Client: An arginine stands out at this site, the second of an adjacent pair on a strand of my target, a Streptomyces CAP domain-containing protein. I have an 89-residue minibinder for it.

Target sequence: MAAELNRRRTKAGCHRVQLRVPLTRAAQAHSADMARTRHLGHTGTDGSSPQERMRAAGYRPRRSGEVVAADTDTASATVKMWMKSPPHRHIILTCRYTDAGIGRADGPGGPWWTVDLAARR

Starting binder: MSEFIEELVEMLTSMADGEGISESKLYKMFKSLFTAMKGKSYKEIVEEAKKVLKKYLNPEDYQHGAELVENLAKEMEEEEKEEEEEKKQ

The predicted pose of the binder on its target:
């Protein structure tokens, strides 16, 4: 996943994002949440937004974006699908993001993917 | 407000890119439109941005793009309130 994102970002002239433990913790928790509820979306079952989850995990974003997916078996297929959608492509190719977190959960309707991208305060 | 408009124009240009119109032309169009709206509220600017997205995006992508615009406005408005509170400190 990280390698696929960074390949697209460097081709577009952006710096690579670095994985951060708090962002991966937030992204992994959201993937598990989507897998448990079988609901694809940005709102957690506790009503949390992506930024609220990042803050709760110990990351203070100034700017952030989240992309989610289900039922794409590989990281390569998932990123290809996101890149075909202008809003998802915009998030991935936002050069000001420096950091990322990646989540995956298996289960019915899965895999359930979450990528959080951010610039810290 | 000026930072919000700059980021908004970049975002709209990025999402409309690939519709056969040059990135430079799209940027100039959006820059002109939204610079003229500097006296409007965040809500008014967001609604105009959504009209732009509706012209360039299919319905599914429009929903995602509209959320991005709303989130940007919320983030920028929160930053302005925090800065105002710090100055009153």
């Amino acid at each position: 996943m990280a390698a696929e994102l960074n390949r697209r970002r460097t081709k577009a002239g952006c710096h690579r994002v670095q994985l951060r433990v708090p962002l991966t913790r937030a992204a992994q928790a959201h993937s598990a949440d989507m897998a448990r509820t079988r609901h694809l979306g940005h709102t957690g079952t506790d009503g949390s937004s992506p930024q609220e989850r990042m803050r709760a995990a110990g990351y203070r974003p100034r700017r952030s974006g989240e992309v989610v997916a289900a039922d794409t078996d590989t990281a390569s297929a998932t990123v290809k699908m996101w890149m075909k959608s202008p809003p998802h492509r915009h998030i991935i190719l936002t050069c000001r993001y420096t950091d990322a977190g990646i989540g995956r959960a298996d289960g019915p309707g899965g895999p359930w993917w979450t990528v959080d991208l951010a610039a810290r305060r | 407000m000026s930072e919000f408009i700059e980021e908004l124009v970049e975002m709209l240009t990025s999402m409309a890119d690939g519709e056969g119109i040059s990135e430079s032309k799209l940027y100039k169009m959006f820059k002109s439109l939204f610079t003229a709206m500097k006296g409007k509220s965040y809500k008014e600017i967001v609604e105009e941005a959504k009209k732009v997205l509706k012209k360039y995006l299919n319905p599914e992508d429009y929903q995602h793009g509209a959320e991005l615009v709303e989130n940007l406005a919320k983030e920028m408005e929160e930053e302005e309130k925090e800065e105002e509170e710090e100055k009153k400190q």

Consultant: That is the target's Arg63, beside Arg62. The binder faces the site with helices 1 and 4, and each variant is compared with the baseline, the best design so far. All structures and binding outcomes here are computed, not measured.

Client: A quick check on glutamate 67 to arginine with glutamate 79 to leucine: gain, loss or wash?

Consultant: A large predicted loss, with no reliable pose. In helix 4, Glu67 only grazes the target's His42, but Glu79 forms salt bridges with its Arg62 and Arg63. Removing an acid and adding a base plausibly suits this positive surface poorly.

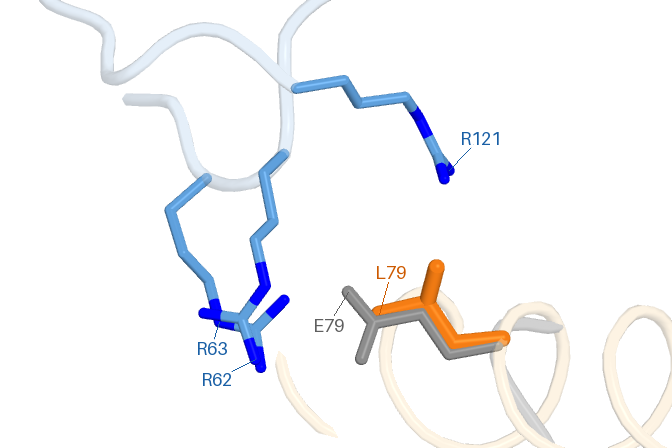
Glutamate 79 to leucine, overlaid on the earlier pose near Arg62, Arg63 and Arg121, with the old side chain gray, the new orange and target residues blue. Here and below, any dashes link polar atoms that lie close in one sampled model; only those that persist from model to model count as bonds in the text.

Client: Would serine 14 to phenylalanine with alanine 16 to serine make the binder better?

Consultant: Probably not; it looks far worse, and no pose is dependable. The baseline's Ser14, in helix 1, hydrogen-bonds to the target's His90, which phenylalanine cannot do. Loop residue Ala16 has no regular contact, though its replacement may also matter.

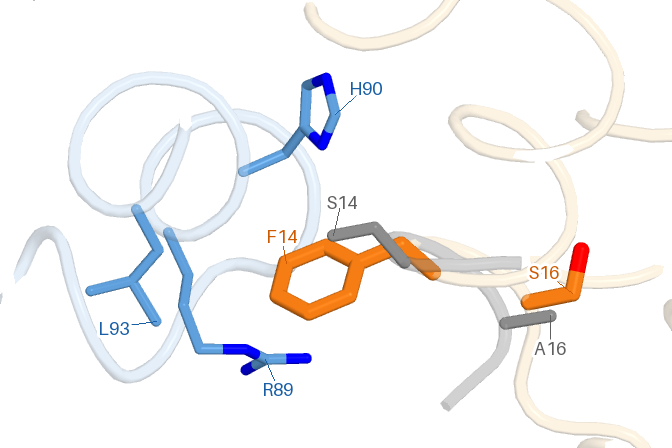
Serine 14 to phenylalanine and alanine 16 to serine, with the target's Arg89, His90 and Leu93.

Client: How would you classify glutamate 7 to threonine with glycine 65 to asparagine?

Consultant: As strongly affinity-reducing in the prediction, without a credible pose. Threonine cannot reproduce the salt bridges from Glu7, in helix 1, to the target's Arg63 and Arg96. Asparagine also adds bulk where Gly65 skims the target's Pro87, so either could be responsible.

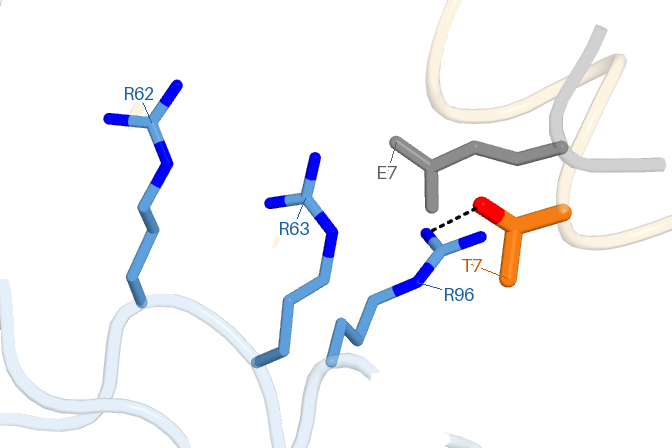
Glutamate 7 to threonine, with the target's Arg62, Arg63 and Arg96.

Client: Is alanine 66 to glutamate expected to keep, gain or lose binding?

Consultant: It is likely to keep it. Neither side chain at this helix 4 position holds a target contact. The binder's Asn71 picks up a hydrogen bond to the target's Ser64 backbone, to no evident benefit.

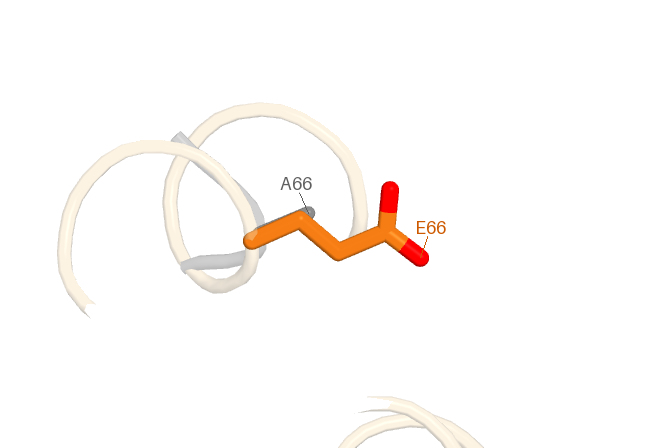
Alanine 66 to glutamate, with no target residue near enough to draw.

Client: Does asparagine 71 to serine with glutamate 75 to glutamine improve complementarity?

Consultant: Yes, predicted binding improves, and this becomes the baseline. Position 71 makes no lasting contact either way. Gln75 still rests against the target's Gln51, but trades glutamate's hydrogen bond there for one to the target's Ser64 backbone. An amide can donate to a backbone carbonyl, which may help, though the two replacements share the result. The binder's Leu68 also reaches the target's His90.

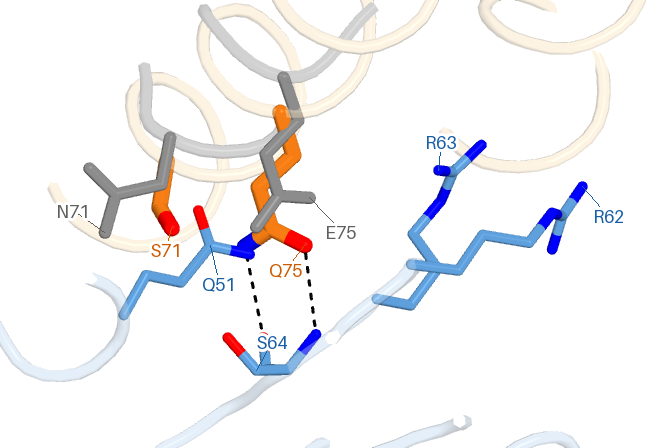
Glutamate 75 to glutamine and asparagine 71 to serine, with the target's Gln51, Arg62, Arg63 and Ser64.

Client: Is binding preserved with serine 14 to alanine and histidine 64 to serine?

Consultant: Yes, essentially preserved in the model. Ala14 still touches the target's His90 without the hydrogen bond, while the binder's new Ser64 keeps contact with the target's Pro87 but not His88. Neither lost interaction appears essential.

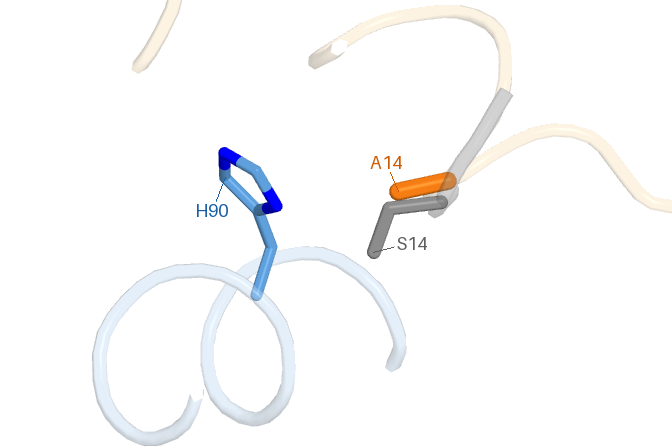
Serine 14 to alanine, beside the target's His90.

Client: Glutamate 86 to isoleucine: gain, loss or wash?

Consultant: A predicted wash. Glu86, near the end of helix 4, only brushes the target's Arg121 in this baseline, and isoleucine makes no consistent contact. There seems to be little to lose.

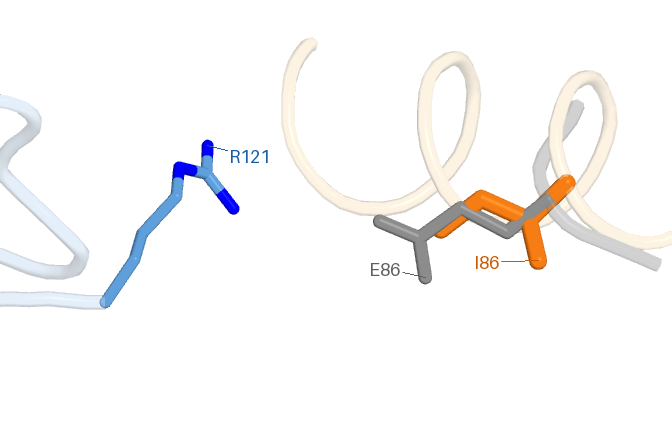
Glutamate 86 to isoleucine, with the target's Arg121.

Client: Would glutamate 10 to serine with glutamate 79 to glycine help?

Consultant: Probably not; it looks much worse, with no trustworthy pose. The binder gives up the acids that pair with the target's Arg96, from position 10, and with Arg62 and Arg63, from position 79. Glycine may also weaken helix 4.

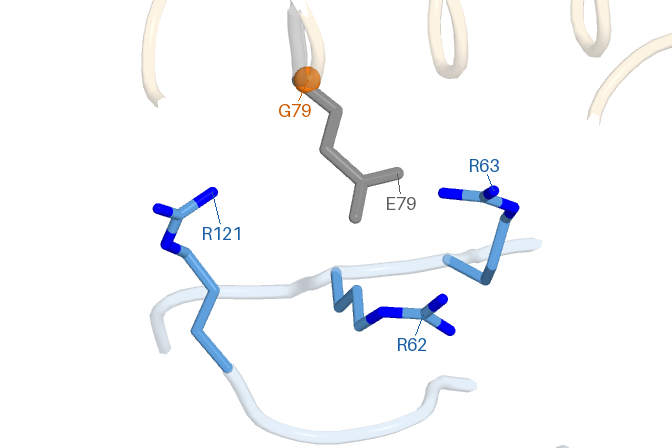
Glutamate 79 to glycine, overlaid on the earlier pose near the target's Arg62, Arg63 and Arg121.

Client: How does glycine 18 to serine with methionine 76 to alanine classify?

Consultant: As affinity-enhancing by prediction, so both carry forward. Loop position 18 stays clear of the target. Met76 lies against the target's Arg63, whereas alanine hardly reaches it, and the binder's Gln75 now packs there instead. A smaller residue may let that arginine settle better, although the binder's Glu3 loses its bridge to it and Ser18 could contribute.

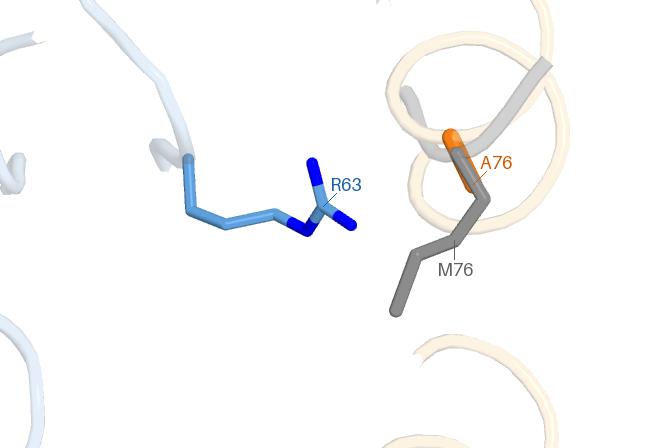
Methionine 76 to alanine, beside the target's Arg63.

Client: Should glutamate 3 to aspartate with histidine 64 to glutamine keep, gain or lose binding?

Consultant: It is expected to keep it. Asp3, in helix 1, retains the salt bridge to the target's Arg62. Gln64 stays against the target's Pro87 and hydrogen-bonds to His88, where histidine packed. The binder's Asp61 loses its hydrogen bond to the target's Ser85, perhaps evening things out.

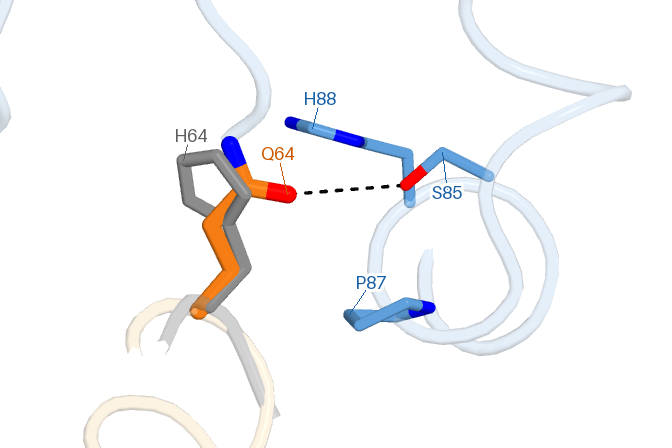
Histidine 64 to glutamine, with the target's Ser85, Pro87 and His88.

Client: Does glutamate 7 to aspartate with alanine 76 to tryptophan improve the fit?

Consultant: No, modelled binding worsens sharply. The shorter Asp7 bridges to the target's Arg96 but no longer to Arg63, which Trp76 now leans on. The binder's Glu3 and Glu10 lose their salt bridges too. Shorter reach, added bulk or both may upset the charge network.

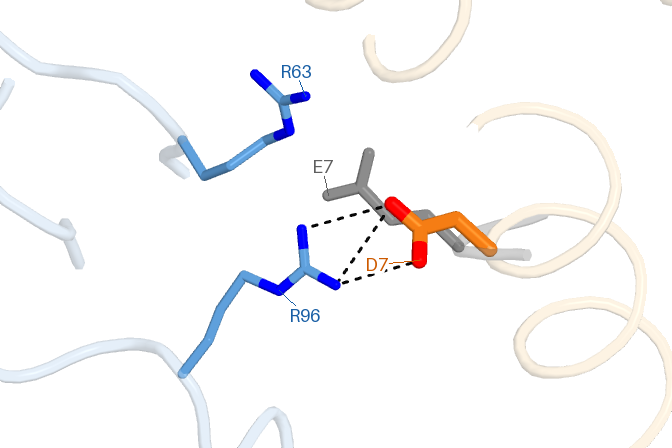
Glutamate 7 to aspartate, with the target's Arg63 and Arg96.

Client: Does binding survive glutamate 3 to tryptophan with histidine 64 to leucine?

Consultant: It is predicted to fall greatly. Trp3 lies on the target's Arg63, and the salt bridge to Arg62 is gone. Leu64 keeps the contacts with the target's Pro87 and His88 and adds His42. Since position 64 tolerates other replacements, I suspect position 3, but a problem with leucine remains possible.

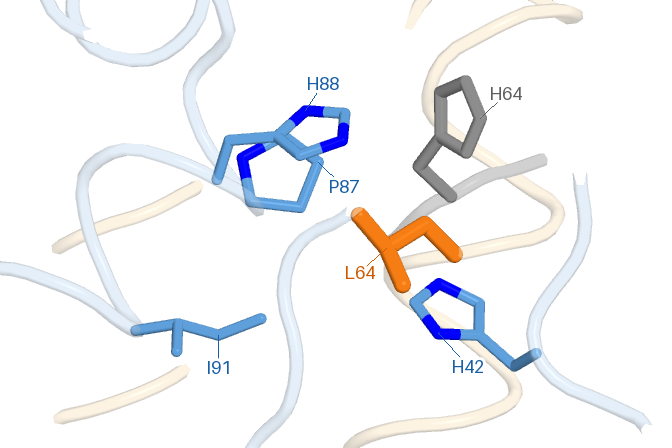
Histidine 64 to leucine, with the target's His42, Pro87, His88 and Ile91.

Client: Gain, loss or wash for glutamate 7 to tyrosine with glutamate 10 to asparagine?

Consultant: A heavy predicted loss, and the pose becomes uncertain. These glutamates sit a turn apart on helix 1 and both pair with the target's Arg96, Glu7 also engaging Arg63. Neutral side chains presumably cannot supply that attraction.

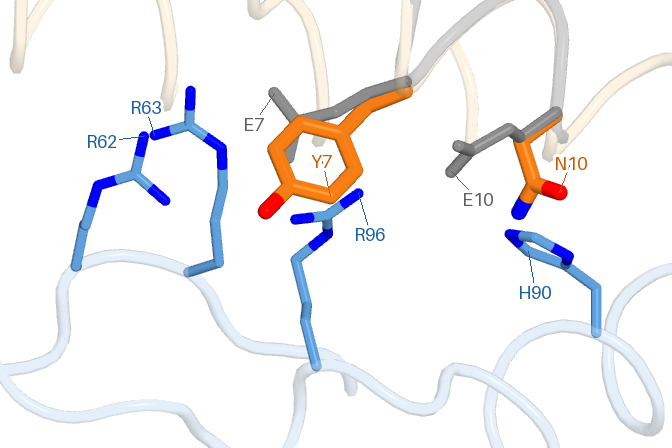
Glutamate 10 to asparagine and glutamate 7 to tyrosine, overlaid on the earlier pose near the target's Arg62, Arg63, His90 and Arg96.

Client: Would leucine 72 to lysine make it better?

Consultant: Probably not; it looks far worse. Leu72, in helix 4, scarcely meets the target's Arg63, while lysine hydrogen-bonds to the target's Tyr97 and Ser64 backbone. However, the binder's Glu7 lets go of the target's Arg96, and Leu68 leaves the target's Pro87. A positive charge near the arginines may cost more than those hydrogen bonds return.

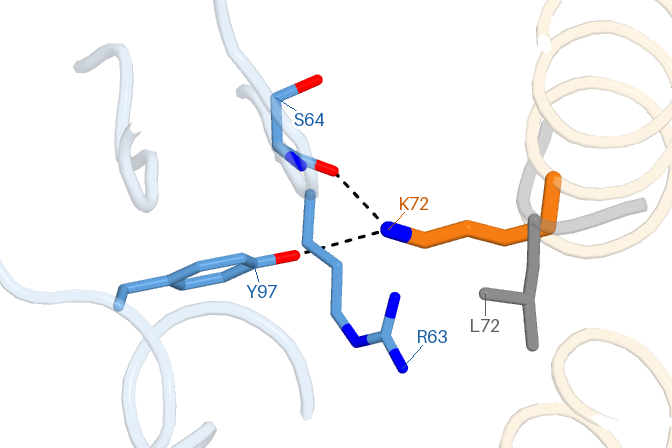
Leucine 72 to lysine, with the target's Arg63, Ser64 and Tyr97.

Client: How would you class serine 14 to phenylalanine with leucine 68 to phenylalanine?

Consultant: As affinity-reducing in the model. Phe14 packs against the target's Arg89 and His90, without serine's hydrogen bond. Phe68 keeps the target's Ile91 but exchanges Pro87 for His90. Alanine is tolerated at position 14, so bulk around that histidine seems a likelier cause than the missing bond.

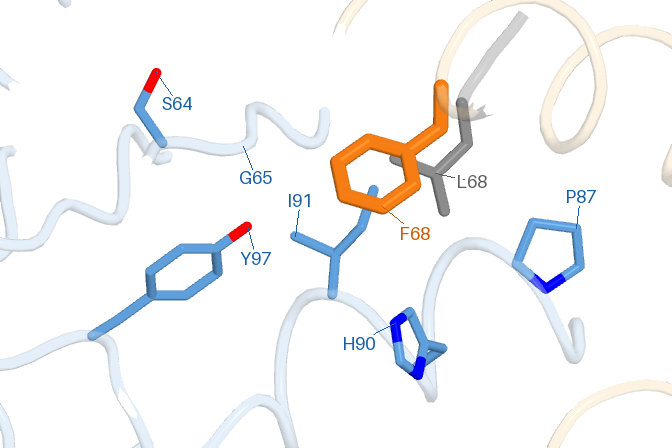
Leucine 68 to phenylalanine, with the target's Ser64, Gly65, Pro87, His90, Ile91 and Tyr97.

Client: Is glutamate 3 to aspartate with glutamine 75 to lysine expected to keep, gain or lose binding?

Consultant: It is likely to lose a great deal. Lys75 abandons glutamine's contacts with the target's Gln51, Arg63 and Ser64 and sits near its Arg55 and Arg121, like charge against like. Asp3 loses hold of the target's Arg62 here, but it is tolerated in another variant, which points toward the lysine.

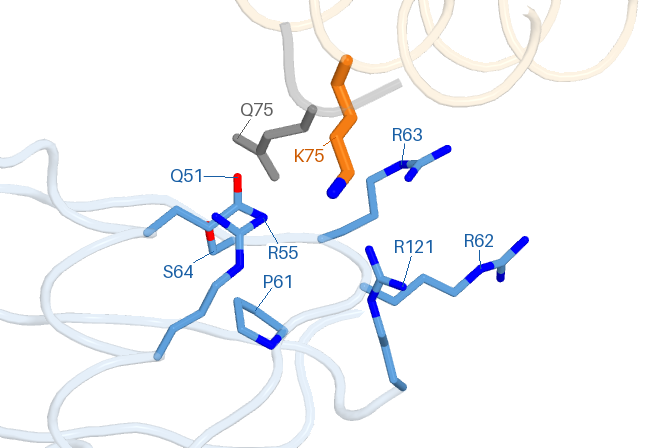
Glutamine 75 to lysine, with the target's Gln51, Arg55, Pro61, Arg62, Arg63, Ser64 and Arg121.

Client: Does aspartate 61 to tyrosine improve complementarity?

Consultant: Yes, computed binding improves, making this the baseline. Asp61, in helix 4, hydrogen-bonds to the target's Ser85 and touches Pro87. Tyrosine gives up that bond but covers Ser85, Pro86 and Pro87. Aromatic rings stack well on prolines, which plausibly explains the gain from this single replacement.

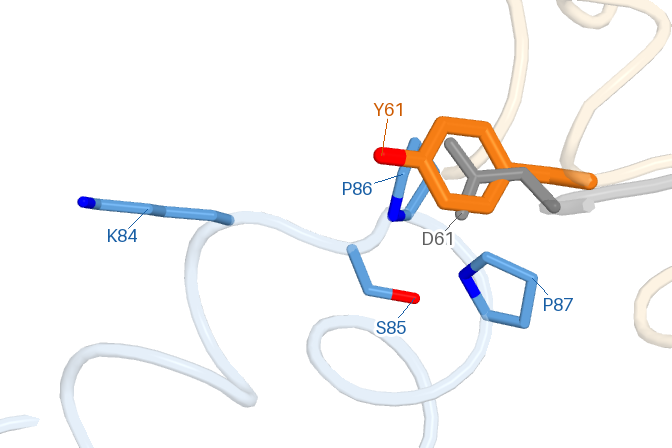
Aspartate 61 to tyrosine, with the target's Lys84, Ser85, Pro86 and Pro87.

Client: Is binding preserved with glutamate 7 to glutamine and glutamate 79 to leucine?

Consultant: No, the prediction is reduced binding. Gln7 still lies against the target's Arg63 and Arg96, and Leu79 against its Arg62 and Arg121, but the salt bridges from both positions vanish. Packing alone apparently cannot replace the charge.

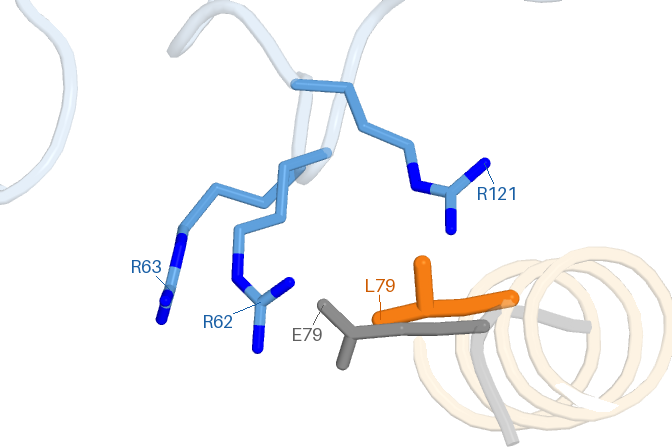
Glutamate 79 to leucine, with the target's Arg62, Arg63 and Arg121.

Client: Which design comes out best overall?

Consultant: The one carrying Ser18, Tyr61, Ser71, Gln75 and Ala76. It is predicted to bind far better than the start, with a confidently modelled interface.

Final binder: MSEFIEELVEMLTSMADSEGISESKLYKMFKSLFTAMKGKSYKEIVEEAKKVLKKYLNPEYYQHGAELVESLAKQAEEEEKEEEEEKKQ

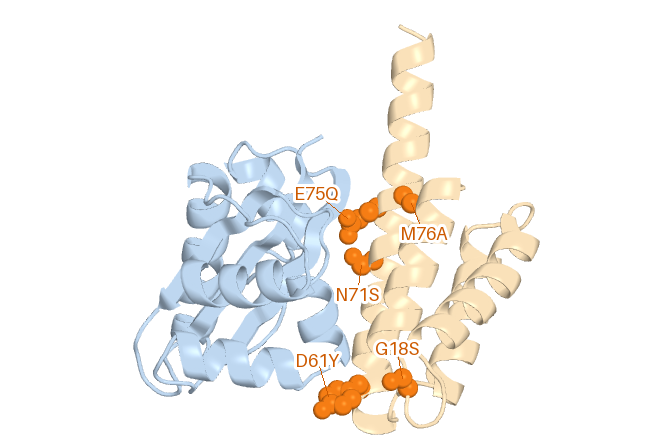
The final complex, with the target pale blue, the binder pale orange and side chains that differ from the start as orange spheres.

Client: What does this target want from a binder?

Consultant: The predictions favor acids facing its arginines: the binder's Glu3, Glu7, Glu10 and Glu79 for the target's Arg62, Arg63 and Arg96, with Glu82 and the more dispensable Glu86 toward Arg121. Every variant that removes an acid from those first four positions fares worse, though always alongside another replacement.

They also favor nonpolar cover for the target's Pro86, Pro87, His90 and Ile91, supplied by the binder's Met11, Met15, Leu57, Leu68 and Tyr61. On the binder, position 14 seems best kept small, 64 accepts several polar residues, and glutamine at 75 with alanine at 76 appears to suit the target's Arg63 and Ser64. The predictions argue against lysine at 72 or 75, bulky rings at 14 or 76, and trading salt bridges for packing.